Interviewer: The target is an Fe-S metabolism associated domain-containing protein from Bacteroidales.

Target sequence: MKTKAIYKHQVDFIETLRELDTWVDKFNFLIDLSSLISPVCSSELIPYRIAACQSRTYFRAWSEDGLLRVDGWSNTPVQRGIVASMIKMFDHVPLSEFSTETDIFFHKNSGLINNLTPLRQEGLKEMIKRIIVLYKDTK

Starting minibinder: DDDRRLRRLRRRREVTEPLRRFEREFEEFAARNGDPDDVSKLRQLLQAFMEHAFDALADDDDDPFAAAADDDDDRRRRRRQ

Predicted structure:
Amino acid sequence: MKTKAIYKHQVDFIETLRELDTWVDKFNFLIDLSSLISPVCSSELIPYRIAACQSRTYFRAWSEDGLLRVDGWSNTPVQRGIVASMIKMFDHVPLSEFSTETDIFFHKNSGLINNLTPLRQEGLKEMIKRIIVLYKDTK
Amino acid sequence: DDDRRLRRLRRRREVTEPLRRFEREFEEFAARNGDPDDVSKLRQLLQAFMEHAFDALADDDDDPFAAAADDDDDRRRRRRQ
Repeated sequence: MKTKAIYKHQVDFIETLRELDTWVDKFNFLIDLSSLISPVCSSELIPYRIAACQSRTYFRAWSEDGLLRVDGWSNTPVQRGIVASMIKMFDHVPLSEFSTETDIFFHKNSGLINNLTPLRQEGLKEMIKRIIVLYKDTK
Repeated sequence: DDDRRLRRLRRRREVTEPLRRFEREFEEFAARNGDPDDVSKLRQLLQAFMEHAFDALADDDDDPFAAAADDDDDRRRRRRQ
């Protein structure tokens, strides 16, 4: 039996967050993930700033060779960790694995959305929206 | 660069431990005394405080967008003032 990569990556993220006792420990886990952000040409990310975020946060999604590609950065440690988690879950995932908006569910089932301020929640929703718009446009 | 990484980790640990203790005490108090609306408001304040405390760990030396950020921050400040 074969599990889609998009589901496996999101389930792994949810389970990791659930095993952490406190929001402080969850934030530290997110900050640790920011080491996964590869060096990115900053000029390519500048147009993709997320206006909803109070922090300076950039997030880009595109398609390449049938794969979903994502990158981004943020100037604040927790938000940068959220960007890194999006990269870890979604970068290089085959676009053929996406069919509906419910294929993205980590934010609802991880407690993450409930532990973020309203402005961070809107930033996260915008990042997800950019992925959803992309695969709907390429189908 | 190892030295910078170690200093950042040490500072993060110094922020993390008191906040972890405070969060645990807050949740114990909320479980015993919780009007849900009051607890929700206090939790939002705690979350904002924790986010601010971790934001203070930002390292501007690693900011690849600094030049663009100065111009954009000035526009945001003027609009919000």

Designer: All structures and effects here come from computational predictions assessed at the interface, not from measurements.

Interviewer: What does the binder mutation D55T do?

Designer: It scores far below the starting design. Binder Asp55 rests against target Thr76 and forms a salt bridge with target Arg120. With threonine there, the binder cannot be placed reliably. Losing the charge that pairs with the arginine is a plausible cause.

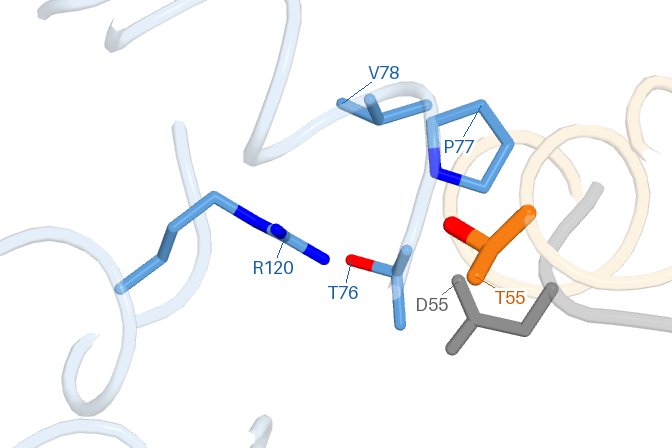
D55T, with the old side chain in gray, the new one in orange, and target Thr76, Pro77, Val78 and Arg120 in blue. Throughout, dashed lines are the polar contacts of just the one model drawn; a bond that most other predictions lack is treated as absent in the text.

Interviewer: And E23I, in the first helix?

Designer: It is predicted to be very damaging, leaving no dependable bound arrangement. Binder Glu23 lies against target Thr22 and Trp23 and hydrogen-bonds to the target backbone at Trp23 and Val24. An isoleucine side chain cannot make those bonds, which may explain the loss.

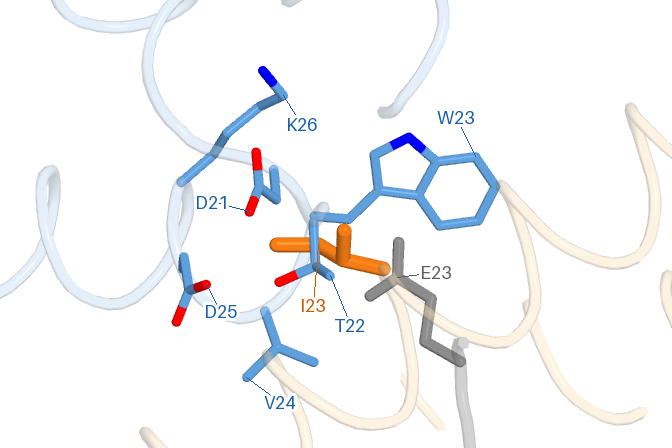
E23I overlaid on the earlier pose, beside target Thr22, Trp23 and Val24.

Interviewer: How about L46K+F54M+D55P+D63Q?

Designer: That scores far below the start, and its placement is uncertain. Originally, binder Leu46 touches target Trp23, binder Phe54 covers target Val24, Phe27, Asn28 and Ile31, and binder Asp55 and Asp63 pair with target Arg120 and Arg56. Proline could both remove a salt bridge and distort the second helix, but the blame cannot be assigned to one mutation.

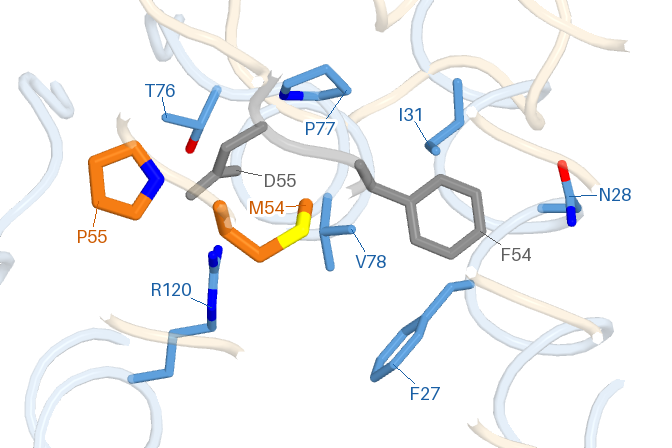
F54M and D55P overlaid on the earlier pose, near target Phe27, Ile31, Thr76 and Arg120.

Interviewer: What happens with Q47I?

Designer: It is predicted to strengthen binding, and this design becomes the current lead. Binder Gln47 contacts target Trp23 and Asn115. Isoleucine keeps both and also reaches target Phe27, although binder Arg43 loses touch with the tryptophan. A branched hydrophobic side chain probably suits these aromatic rings better than a polar amide.

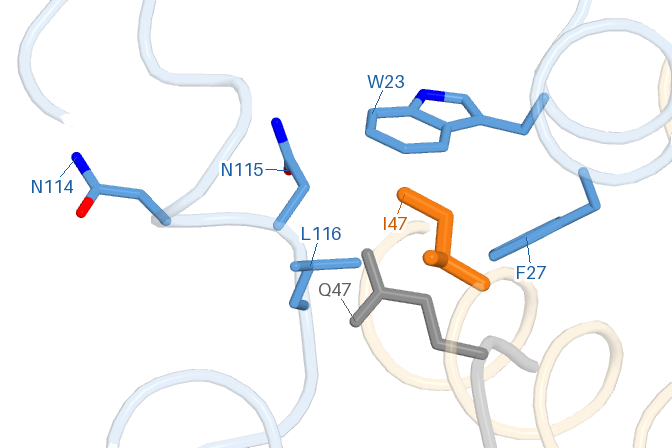
Q47I among target Trp23, Phe27 and Asn115.

Interviewer: What about adding R20S+Q44A+P64A+F65R?

Designer: The set is predicted to be tolerated, with no gain, so the current lead stays. Binder Ser20 lacks the arginine's salt bridge to target Asp25, and binder Ala44 gives up a faint contact with target Asn115. Binder positions 64 and 65 let go of the target patch around Ser42 and Trp73. These contacts seem dispensable here, though a new one between binder Glu51 and target Thr117 might compensate.

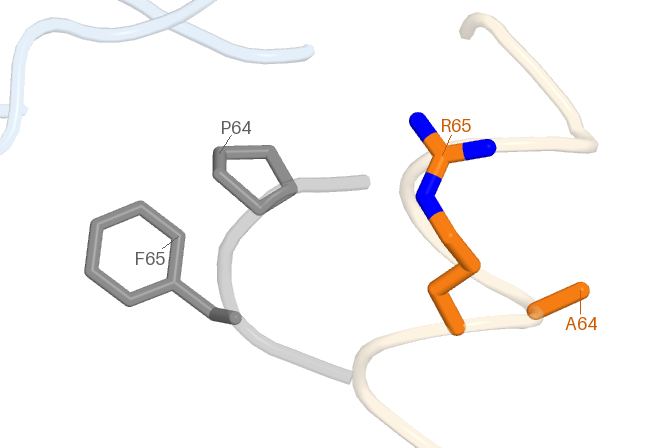
F65R and P64A, with the old binder overlaid on the new pose and no target residue near enough to draw.

Interviewer: How does R12S+E51D+F65S+A68K fare?

Designer: It scores far below the current lead, and the binder shifts. Binder Arg12's contacts with target Asn28, Ile31 and Asp32 disappear, and binder positions 65 and 68 disengage. Binder Asp51 still pairs with target Arg120, but its shorter reach may force the helix to move. That or the loss of Arg12 could be responsible.

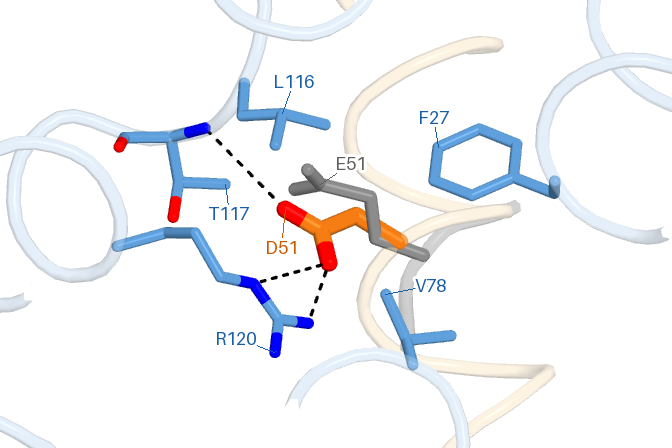
E51D beside target Phe27, Thr117 and Arg120.

Interviewer: What does a larger ring do, with F54W?

Designer: It scores about level with the current lead and is not kept. Binder Trp54 retains target Phe27 and Ile31 and trades target Asn28 for Val24 and Val78. Meanwhile, binder Thr16 loses its hydrogen bond to target Asn28, so gains and losses may cancel.

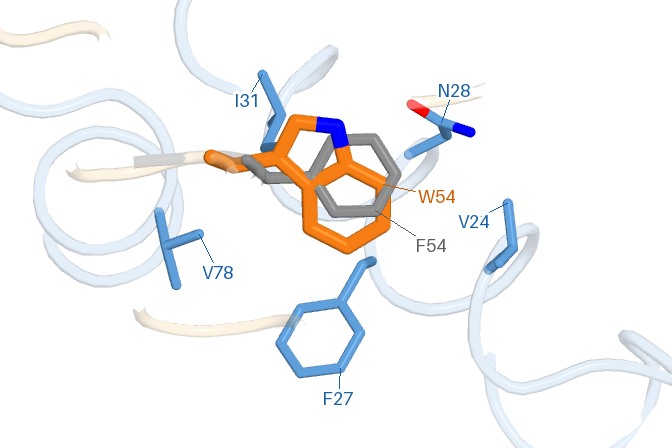
F54W with target Val24, Phe27, Asn28, Ile31 and Val78.

Interviewer: And A68M, in the third helix?

Designer: It is predicted to be tolerated, without enough benefit to carry forward. Binder Ala68 only grazes target Ser42 and Ile46, while methionine settles against that isoleucine. The added hydrophobic contact appears to count for little.

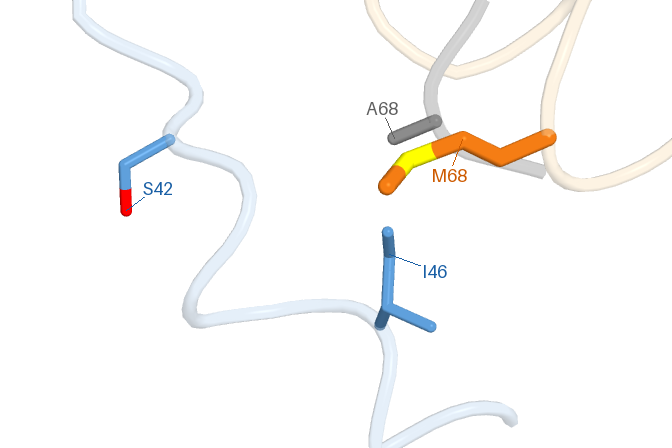
A68M beside target Ser42 and Ile46.

Interviewer: What comes of R43E+A66D+A68F+D72V?

Designer: The combination is predicted to be advantageous and joins Q47I in the current lead. Binder Arg43 has no lasting target contact, whereas Glu43 lies against target Trp23 and hydrogen-bonds to it. A carboxylate can accept a bond from the indole NH, so this is an appealing explanation. The other new residues do not steadily engage the target, but their contribution cannot be excluded.

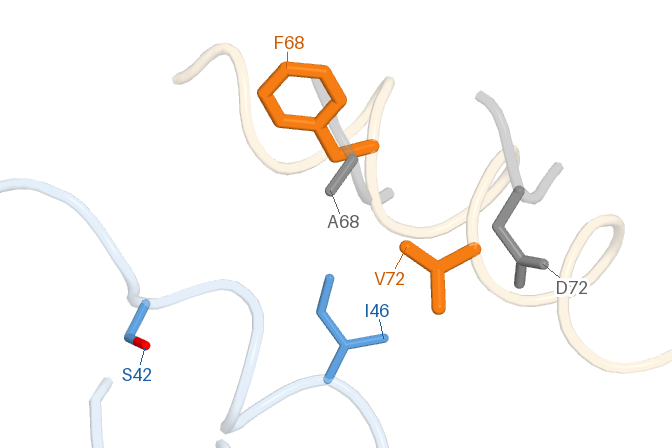
A68F and D72V, with target Ser42 and Ile46.

Interviewer: How about E51Q?

Designer: That is predicted to weaken binding. Binder Glu51 fits against target Phe27, Leu116 and Thr117 and forms a salt bridge with target Arg120. Glutamine keeps the hydrogen bond to the threonine's backbone, loses the one to its side chain, and makes only a hydrogen bond to the arginine. Since the shapes are so similar, the charge probably matters.

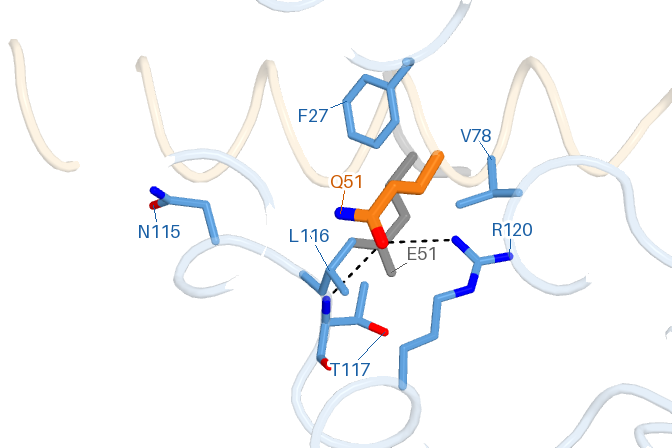
E51Q among target Phe27, Leu116, Thr117 and Arg120.

Interviewer: What does F65Q do?

Designer: It scores about the same, so the current lead keeps its phenylalanine. Either side chain at binder position 65 touches target Ile46, suggesting that an aromatic ring is unnecessary there.

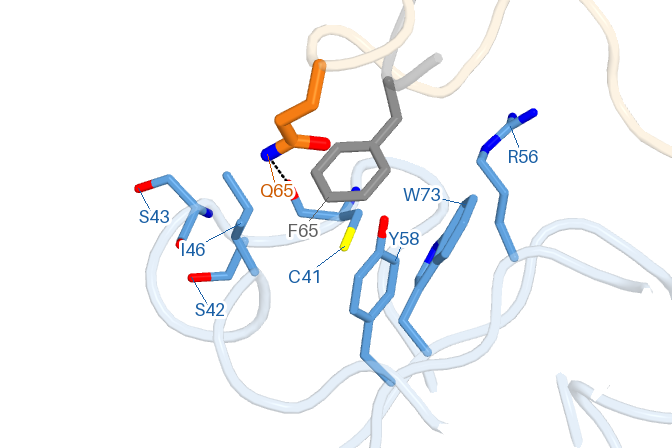
F65Q near target Ile46, Arg56, Tyr58 and Trp73.

Interviewer: And Q81R, at the binder's C-terminus?

Designer: The prediction is essentially unchanged, and the mutation is not kept. Neither residue holds a contact with the target. Elsewhere, binder Arg8 comes near the like-charged target Arg80, with no evident cost.

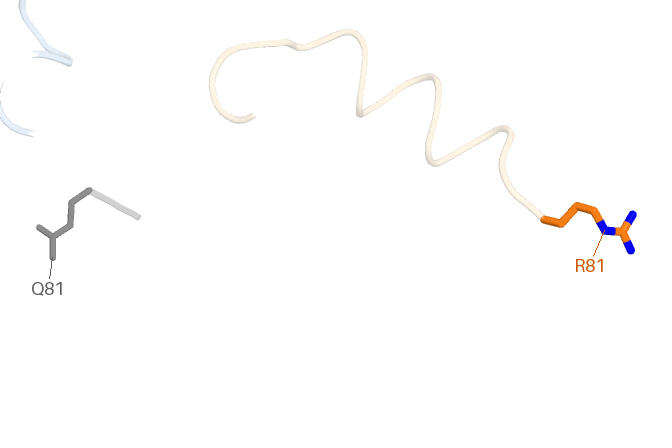
Q81R, with the old binder overlaid on the new pose and no target residue within drawing range.

Interviewer: Where does R20D+D60P+F65Q+V72L land?

Designer: Below the current lead. Binder Asp20 replaces the salt bridge partner of target Asp25 with a like charge. Binder Pro60 loses a light touch on target Asn75, binder Gln65 moves to target Arg56, and binder Leu72 stays out of contact. F65Q alone is tolerated, as is an earlier set containing R20S, so repulsion at position 20 or a loop constrained by proline seems a likelier cause than the missing bridge.

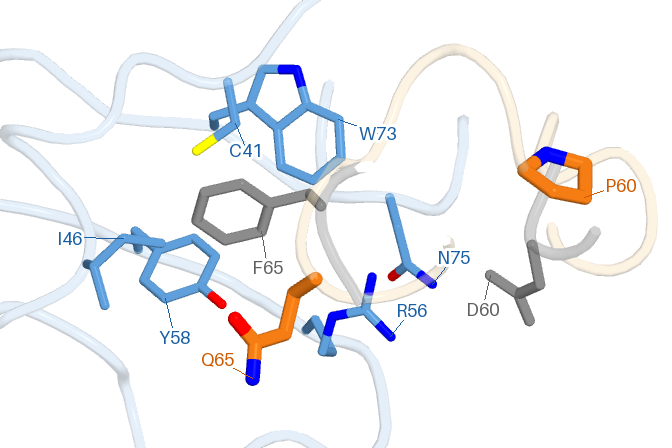
F65Q and D60P, with target Ile46, Arg56, Trp73 and Asn75.

Interviewer: What about E23Q+L46F+L57F+F65Y?

Designer: It is predicted to weaken binding greatly. Yet binder Gln23 keeps the glutamate's hydrogen bonds to the target backbone. Binder Phe46 and Phe57 lose only marginal contacts with target Trp23 and Pro77, binder Tyr65 turns to target Arg56, and binder Phe54 parts from target Val24. The contacts do not clearly explain so large a drop.

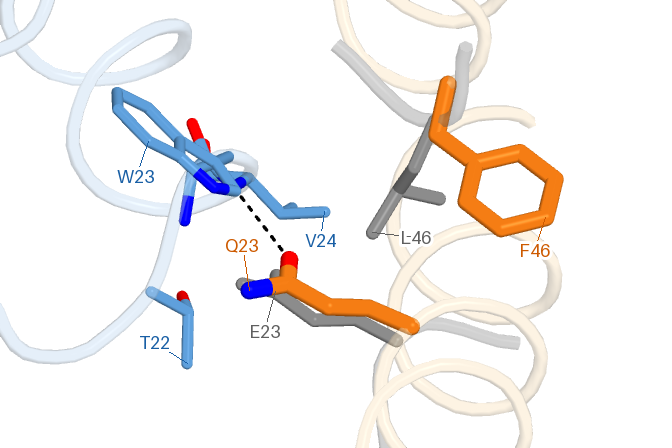
E23Q and L46F beside target Thr22, Trp23 and Val24.

Interviewer: How does R20D+F54K+A58T+D63R compare?

Designer: It scores far below the current lead, with no trustworthy placement. The charges at binder positions 20 and 63, which complement target Asp25 and Arg56, are reversed. Lysine replaces the ring covering target Val24, Phe27 and Ile31, and threonine adds bulk near target Thr76. Putting a charge on that hydrophobic patch is probably costly, though its effect is not isolated.

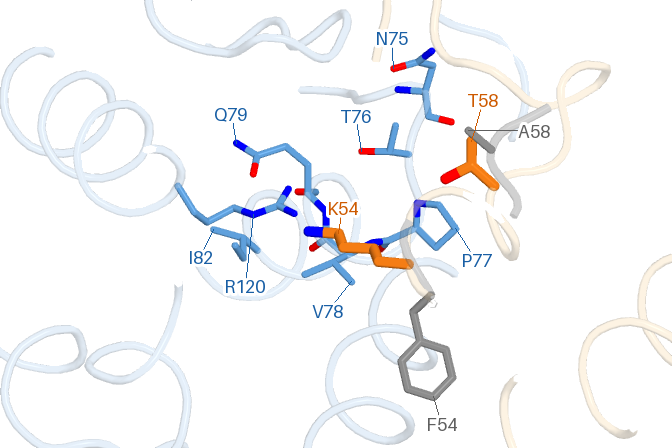
F54K and A58T overlaid on the earlier pose, near target Asn75, Thr76, Pro77 and Val78.

Interviewer: And R20M+E51R+D60H+D66W?

Designer: That set is predicted to be severely damaging, and no reliable complex emerges. Binder Asp60 and Asp66 have little or no target contact to lose, but binder Arg20 and Glu51 both form salt bridges. Arginine at position 51 would face target Arg120, and repulsion there would fit the decline with E51Q.

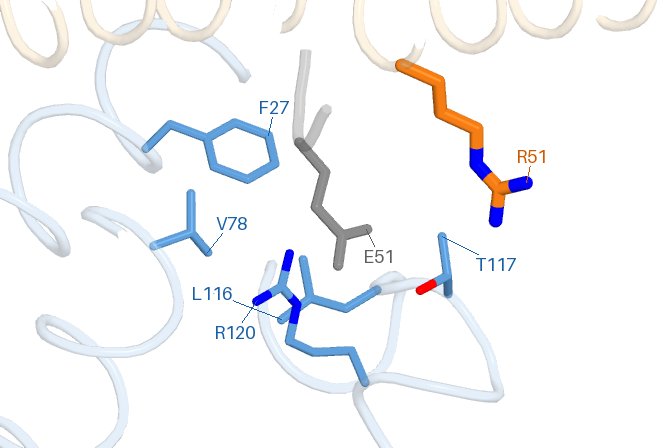
E51R overlaid on the earlier pose, with target Phe27, Thr117 and Arg120.

Interviewer: What happens with D70Q?

Designer: It is predicted to be tolerated, leaving the current lead in place. Binder position 70 has no persistent target contact before or after, which fits the lack of change.

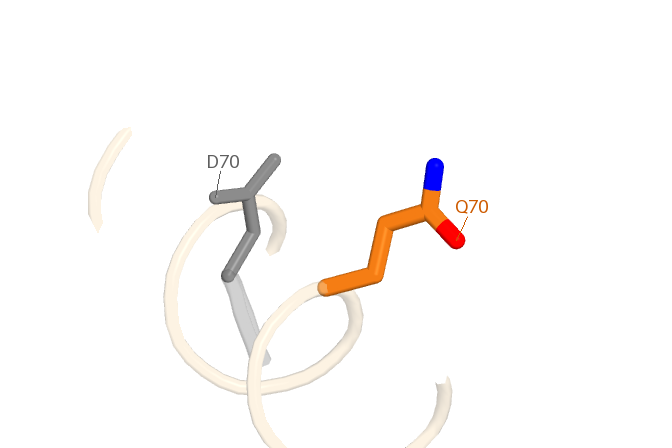
D70Q, with the old binder overlaid on the new pose and no target residue close enough to show.

Interviewer: How about E43V+L57M+D66A+R76K?

Designer: It scores below the current lead. Binder Val43 still touches target Trp23 but loses the hydrogen bond, and binder Phe54 slips off target Val24. Binder Met57 sits more firmly on target Pro77, while binder positions 66 and 76 remain unengaged. This supports a role for Glu43's hydrogen bond without isolating it.

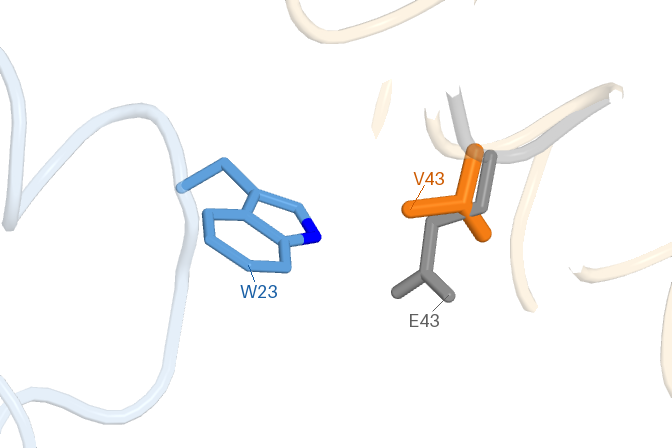
E43V beside target Trp23.

Interviewer: Which design is best overall?

Designer: The one carrying R43E+Q47I+A66D+A68F+D72V. It scores far above the start, and its interface is predicted with confidence.

Its sequence: DDDRRLRRLRRRREVTEPLRRFEREFEEFAARNGDPDDVSKLEQLLIAFMEHAFDALADDDDDPFDAFADDVDDRRRRRRQ

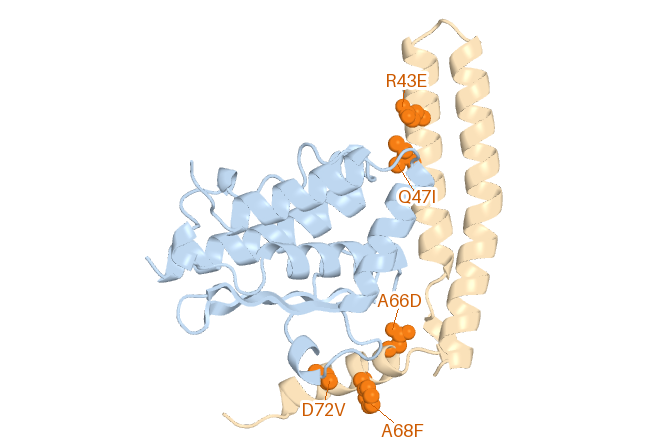
The whole final complex, with the target in pale blue, the binder in pale orange, and side chains that differ from the start as orange spheres.

Interviewer: So what does this target want from a binder?

Designer: The predictions favor a hydrophobic center, with binder Ile47, Met50 and Phe54 covering target Trp23, Val24, Phe27 and Ile31. Isoleucine at 47 is the only gain traced to a single mutation, and tryptophan is tolerated at 54.

Around that center, they favor acidic side chains. Binder Glu51 and Asp55 pair with target Arg120, binder Glu23 bonds to the target backbone at Trp23 and Val24, and binder Glu43 probably helps through its bond to the same tryptophan. On the first helix, binder Arg12 and Arg20 complement target Asp32 and Asp25, though Arg20 appears replaceable by serine.

They argue against removing the acids at binder positions 23, 51 and 55. With less certainty, because the evidence comes from combinations, they also disfavor aspartate or arginine at 51, lysine at 54, proline at 55 and aspartate at 20. Single mutations in the binder's third helix and tail change little, so the first two helices appear to carry the interface.